The target was a Nudix hydrolase domain-containing protein from a flowering plant (Magnoliopsida). Its site combined a helical surface rich in charged residues with an adjacent strand and nearby loops.

Target sequence: MSRRSPPPSPPPPQRFANPQSLSDWLEPRLPSDSFAAWGVKPGTKNVHNLWLELSDGETSITDSTPPVRAVSVVTVRVIGKNGNILVEGRQELSDGSVRERFRPLSEKMKPDETPEEAVFRAVREELGSIFSGEDDVVQRVKILPGSYSRRVEEKNSMSYPGLPARYALHSVDATVRGLPEEDFCTEEDECDGETVEETRAAGKAVTVKRHHWKWVSPGSVRA

Starting binder, a nanobody (VHH): QWQLVESGGGLVQAGGSLRLSCTASGFTLSKLFVAWYRQTAGNEREWVAFIYGDGDTDYAKSVKGRFTISRDNAKNTVYLQMNSLKPEDTAVYYCATLIDDRSRRKIKFYWGQGTPVTVSS

Backbone model:
Amino acid sequence: MSRRSPPPSPPPPQRFANPQSLSDWLEPRLPSDSFAAWGVKPGTKNVHNLWLELSDGETSITDSTPPVRAVSVVTVRVIGKNGNILVEGRQELSDGSVRERFRPLSEKMKPDETPEEAVFRAVREELGSIFSGEDDVVQRVKILPGSYSRRVEEKNSMSYPGLPARYALHSVDATVRGLPEEDFCTEEDECDGETVEETRAAGKAVTVKRHHWKWVSPGSVRA
Amino acid sequence: QWQLVESGGGLVQAGGSLRLSCTASGFTLSKLFVAWYRQTAGNEREWVAFIYGDGDTDYAKSVKGRFTISRDNAKNTVYLQMNSLKPEDTAVYYCATLIDDRSRRKIKFYWGQGTPVTVSS
């Protein structure tokens, strides 16, 4: 009997019982000057931050020398009328400011998630509020076969000096039934429990209140 | 509890036909997205055909015009009719459906066990 399981997934993330066990594992595998800067040098994160990322499953770390922090991202080019592509144009933030964006719908992939699974989830998470009964997103999304592409980017990490990052960037085109044919907005609830003092302390707690979605020609969007 | 079971695989001569079945028990396939995938030894699986909840279908370029996916809701079954088979179609064929598990906030494929198909030249 041949293998009947789903397609091979990436290896499961390494499990570290606590931040100290992760630190002990990293220390001999990273340049010591770089690792010593974590959480000390401005703009860096600490071992606890990485431990949380690994625990949440949104990143993984390879068992290599040096280790590589791996992130998979799906970009969904939602195709609309006349072949136009849905992009997020601008965001209205909780502090009253506006942030200009210009990119298609994107989500970090889960470690055991196929690109197809990620497309459906990304549509639900980013656009699901538009649909009555969010439970029918699976019936609304059609993946355009042959649109899948994948590329890898390797980058040095500003947050984790000495720990290289590898981004697996997946792109898929899809149609989504029931979206407005014209530009539209989606709204997010206010961030839970946030105060003015927390927002002021470092600008850390600014949240997105509204997302502005635009239909643009394919030539104006990079993959 | 929940199962997808493929059947209908076997050995066939090039140019021949097979009909694969994918039958669900424990849940209803009607209006669900259902896909056929295939896998050869040492390779990643490749999609073959999709059928959407509204009945629309899509096919991989390599099988378009030769394979037909269809649904029989009364039998809770999705079929893959494979005509004009070639040795390159030799693989284990899997059916899968997407399940929206809202309680866990996941959308995942639910896979069958697979049915092997061998096309001799």

Residues were numbered sequentially along each chain, not by an antibody scheme. The target's helical surface included E116, E117, F120, R121, R124, V138 and Q139, and its strand included V141 to I143, with P145 just beyond. All structures and binding outcomes here were predicted by computation, and none came from an experiment. Each variant was made by substitution in the best binder design so far.

## Variant 1: Y52V

With Y52V, predicted binding went down. In CDR2, Y52 had rested against target K142 and hydrogen-bonded to the backbone of target I143. The variant could not be placed reliably, perhaps because valine lacks both the reach of the ring and its hydroxyl. The starting design was retained.

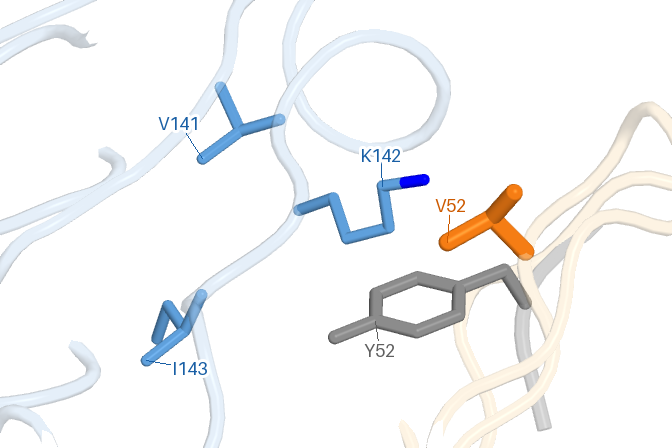
Y52V near target V141, K142 and I143, with the old side chain in gray, the new one in orange and target residues in blue. These views use one predicted model apiece and draw its polar contacts as dashes; the text goes by what most predictions agree on, which may be fewer bonds.

## Variant 2: D100E/K106S

When it carried D100E/K106S, the binder was predicted to underperform the starting design. In CDR3, D100 had formed a salt bridge with target R124, which binder K106 only grazed. No dependable complex emerged, and neither substitution could be blamed alone. The pair was dropped.

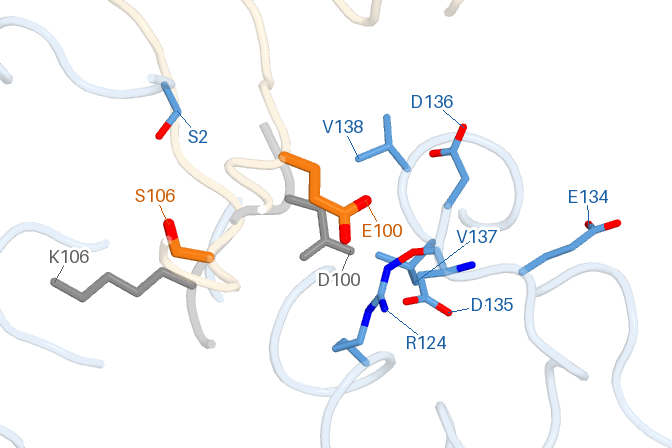
D100E/K106S with nearby target residues, including R124, D135 and D136.

## Variant 3: K108R

The predicted verdict on K108R was improved binding. In CDR3, lysine had packed and formed a salt bridge with target E117, and hydrogen-bonded to the backbone of target D112. Arginine instead lay against target E113, while binder R102 stopped packing against target D135. These contacts did not readily explain the gain. K108R was carried forward.

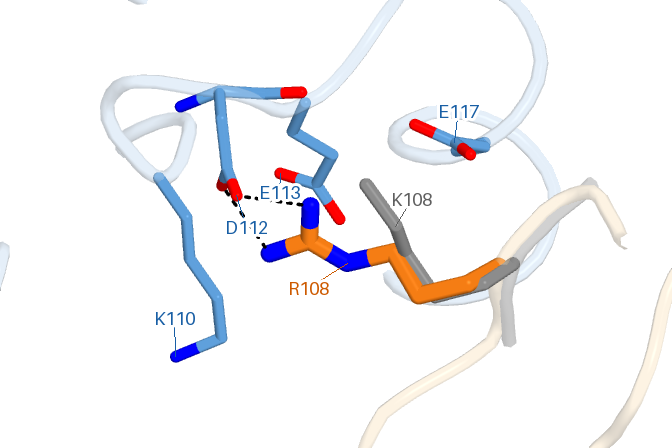
K108R with target K110, D112, E113 and E117.

## Variant 4: D58S/D100E

Predicted binding rose with D58S/D100E, and both substitutions were kept. In CDR2, D58 had leaned on target P145, whereas serine only brushed target I143 and P145. Binder F50 gained packing against that same isoleucine. Binder E100, like the aspartate before it, paired with target R124 while sitting near the like charge of target D136. Removing a charge beside nonpolar residues may have helped, but this variant did not separate the two effects.

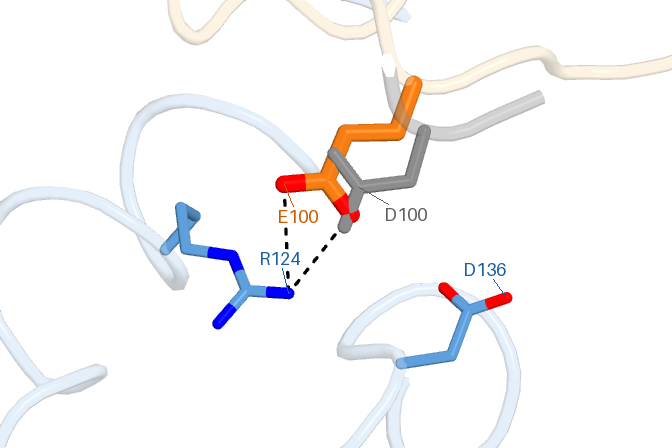
D100E with target R124 and D136.

## Variant 5: Y110F

With Y110F included, the binder was expected to track the best design so far closely. Neither ring at this CDR3 position made lasting contact with the target, so the hydroxyl probably contributed little. Tyrosine was retained.

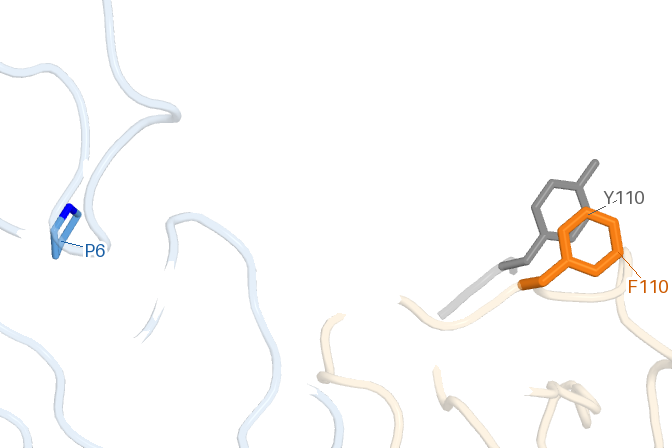
Y110F with target P6.

## Variant 6: R104P

For R104P, the computed verdict was much weaker binding. Neither residue at this CDR3 position touched the target consistently, yet the binder shifted. Proline restricts the backbone and removes an amide hydrogen, so it may have distorted the loop that presented neighbouring contacts. Arginine stayed.

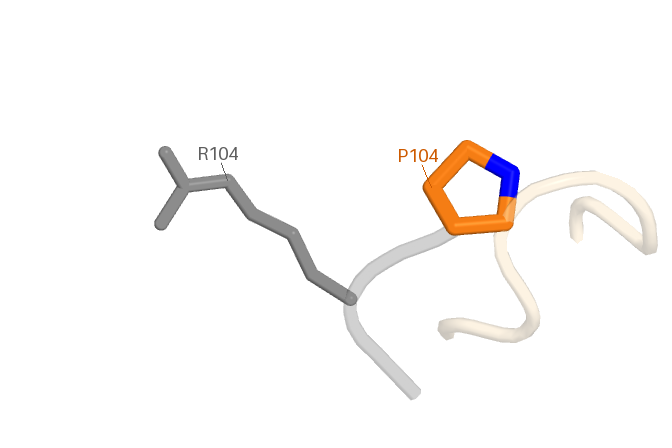
R104P, with the old binder laid onto the new pose and no target residue near enough to draw.

## Variant 7: Y52F

Modelled binding fell sharply with Y52F, which was discarded. Phenylalanine preserved the ring that had met target K142 but lacked the hydroxyl, the likely donor to the backbone of target I143. No reliable binding mode was found, suggesting that a ring alone was insufficient.

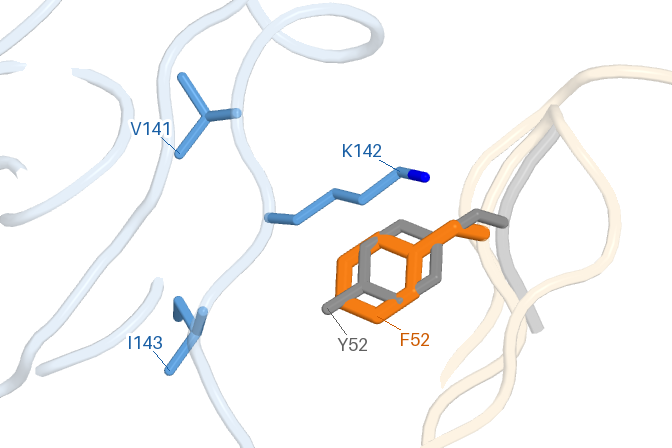
Y52F with target V141, K142 and I143.

## Variant 8: F33L

Once F33L was included, the binder was predicted to outbind the best design so far. Both side chains at this CDR1 position packed against target F120, but the binder moved and its R108 gained packing against target E117. A smaller aliphatic residue may have let the surfaces fit better. F33L was carried forward.

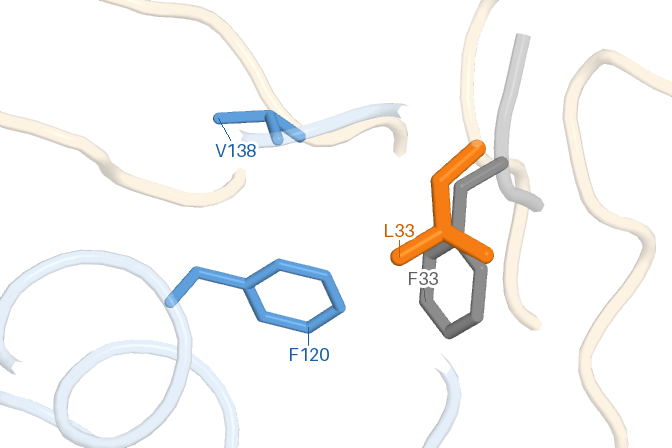
F33L with target F120 and V138.

## Variant 9: K31Q

The verdict for K31Q was steady predicted binding. Lysine in CDR1 had only skimmed target Q139, whereas glutamine hydrogen-bonded to it through the binder backbone. That bond needed no particular side chain and brought no evident benefit, so K31 remained.

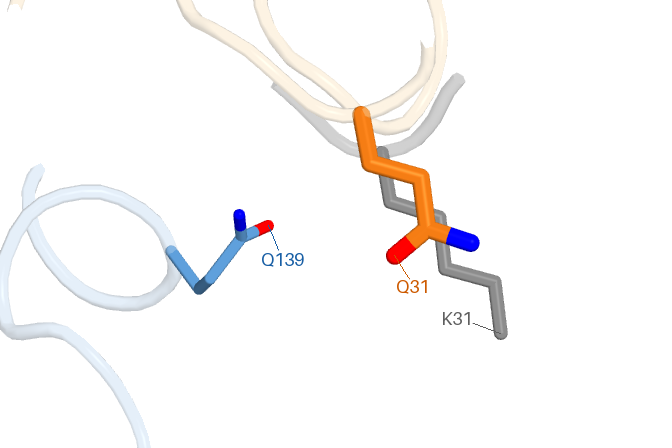
K31Q with target Q139.

## Variant 10: S58D

With S58D, predicted binding dropped steeply. The restored aspartate packed against target P145, as serine by then did, but binder R108 lost its hydrogen bond to the backbone of target P111 and its packing against target E113 and E117. This reversal isolated position 58 and favored serine in this background, possibly because a carboxylate was costly to shield from water there. S58 was retained.

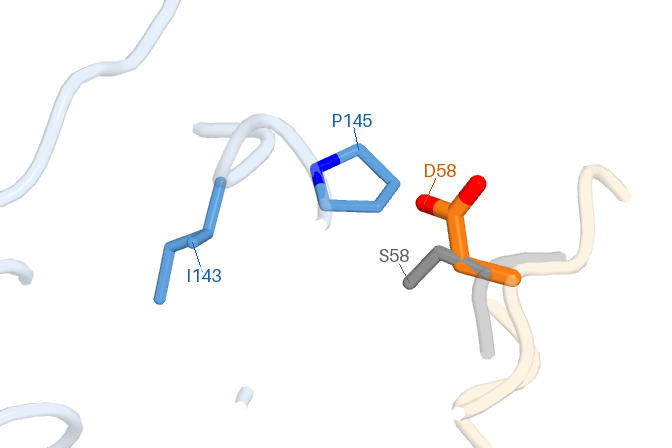
S58D with target I143 and P145.

## Variant 11: D54N

Carrying D54N, the binder was predicted to roughly match the best design so far. The neutral amide in CDR2 gave up the salt bridge to target K142. As the binder shifted, its framework Y37 gained a hydrogen bond to target T114 and packing against target T114 and E116, while its R108 lost packing against target E117. Gains may have offset losses, and D54 stayed.

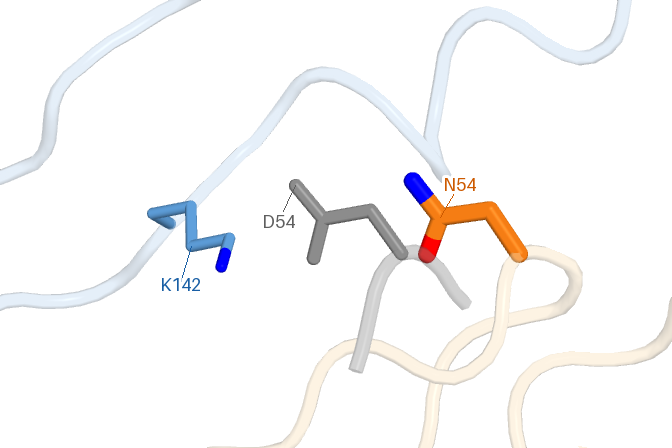
D54N with target K142.

## Variant 12: L33I

For L33I, the modelled verdict was stronger binding. Isoleucine kept leucine's contact with target F120 and also reached target Q139. In the shifted complex, binder Y37 packed and hydrogen-bonded with target T114, and binder W47 met target E116. Binder I107 and R108 lost packing against target F120 and E113, respectively. Branching nearer the backbone may have suited this surface better. L33I was carried forward.

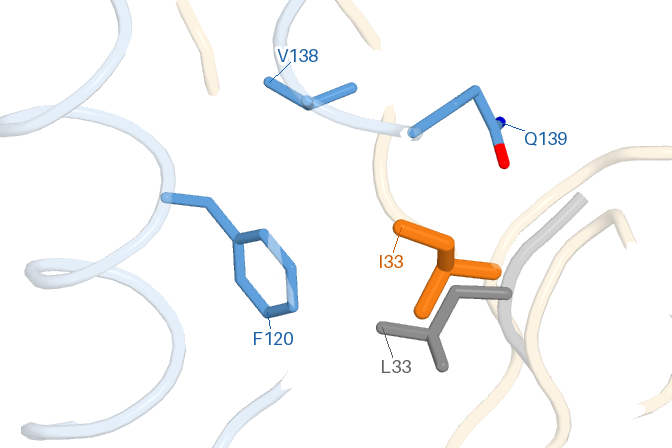
L33I with target F120, V138 and Q139.

## Variant 13: R108G

Predicted binding stayed about level with R108G, which was not adopted. Glycine lost arginine's hydrogen bond to the backbone of target P111 and its salt bridge with target E117. The binder moved, and its W2 settled against target S5, P6 and P7, while its D56 and I107 lost packing against target K142 and R124, respectively. The new tryptophan contacts may have compensated.

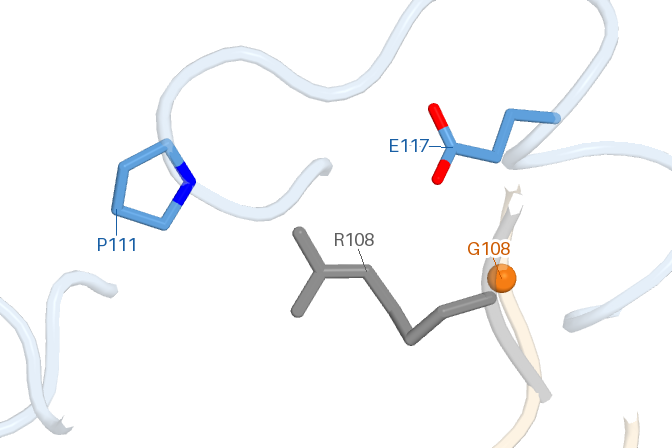
R108G with target P111 and E117.

## Variant 14: Y52K/F109R

With Y52K/F109R included, the binder was predicted to fall far short of the best design so far. Binder Y52 had contacted target F120, K142 and the I143 backbone. In CDR3, F109 had packed against target E117 and bonded to it through its own backbone. Exchanging both rings for flexible, positive side chains left no trustworthy complex, and their separate effects were unresolved. Neither was kept.

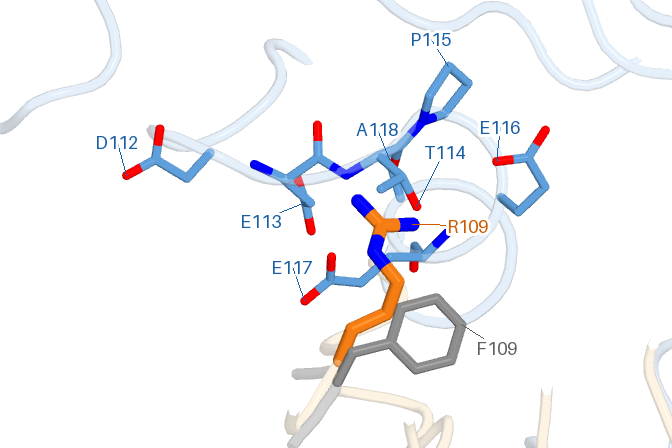
F109R, with the variant laid onto the earlier design's pose, beside target D112 to A118.

## Variant 15: Y52D

The predicted verdict on Y52D was greatly worsened binding, with no credible placement on the target. Although aspartate could in principle pair with target K142, it probably could neither replace the ring against target F120 and K142 nor donate a hydrogen bond to the backbone of target I143. Tyrosine stayed.

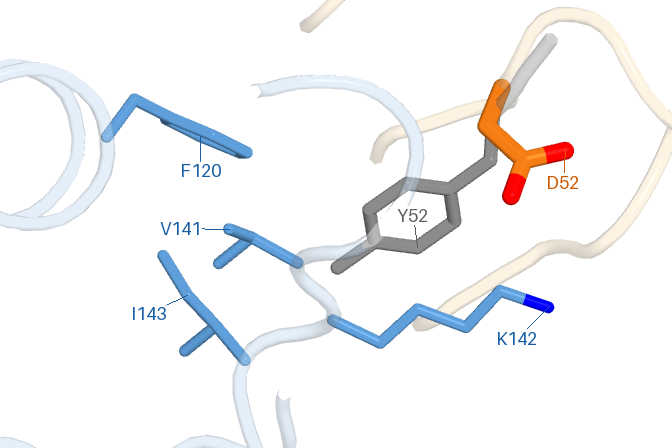
Y52D, with the variant laid onto the earlier design's pose, beside target F120, V141, K142 and I143.

## Variant 16: I107V

Computed binding changed little with I107V. In CDR3, valine preserved isoleucine's packing against target R121, R124 and V138 and added target F120 as the binder shifted. Binder D56 lost packing against target K142. Either branched side chain appeared adequate, and I107 was retained.

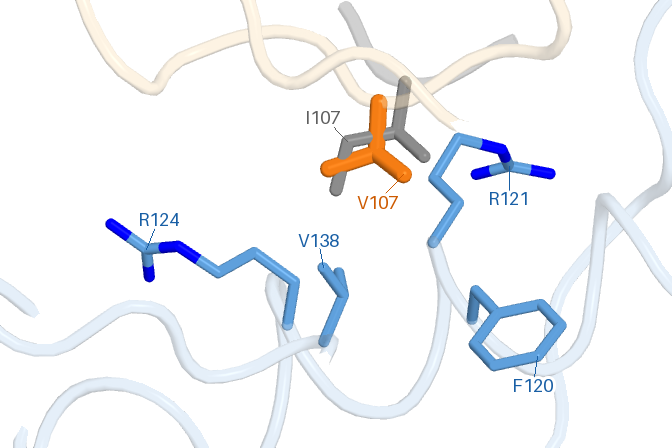
I107V with target F120, R121, R124 and V138.

## Final design and interface preferences

The overall best was variant 12, carrying F33I/D58S/D100E/K108R relative to the start. It was predicted to bind far better than the starting design, with a confidently modelled interface.

Final sequence: QWQLVESGGGLVQAGGSLRLSCTASGFTLSKLIVAWYRQTAGNEREWVAFIYGDGDTSYAKSVKGRFTISRDNAKNTVYLQMNSLKPEDTAVYYCATLIEDRSRRKIRFYWGQGTPVTVSS

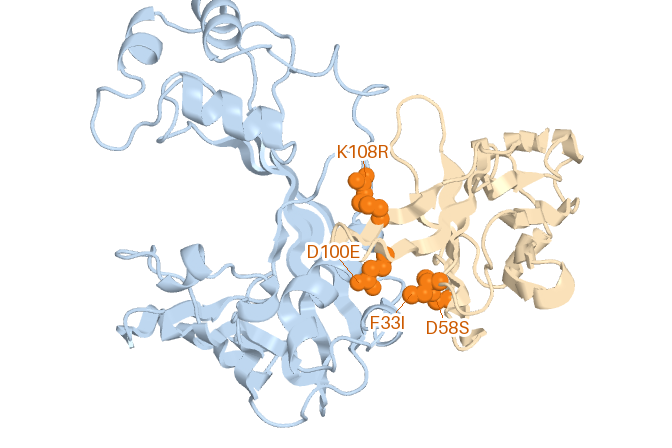
The final complex, with the target in pale blue, the binder in pale orange and side chains that differ from the start as orange spheres.

The predictions favored tyrosine at binder position 52, whose ring and hydroxyl appeared to join packing on target F120 and K142 with a hydrogen bond to the strand. They also favored an aliphatic residue at binder position 33, with isoleucine ahead of leucine and leucine ahead of phenylalanine. Binder F50 and L98, never varied, completed the hydrophobic cover over target F120. Serine was preferred to aspartate at binder position 58, while position 107 accepted isoleucine or valine.

Around this core, the favored design paired binder D54 and D56 with target K142, binder E100 with target R124, and binder R108 with target E117. Arginine outperformed lysine at 108, although the charge at either 54 or 108 could be removed at little predicted cost. Binder Y37, W47 and F109 added aromatic packing around target E116 and E117, but none was tested alone. The predictions argued against replacing binder Y52, returning aspartate to position 58, or placing proline at position 104, even though that position made no steady contact with the target.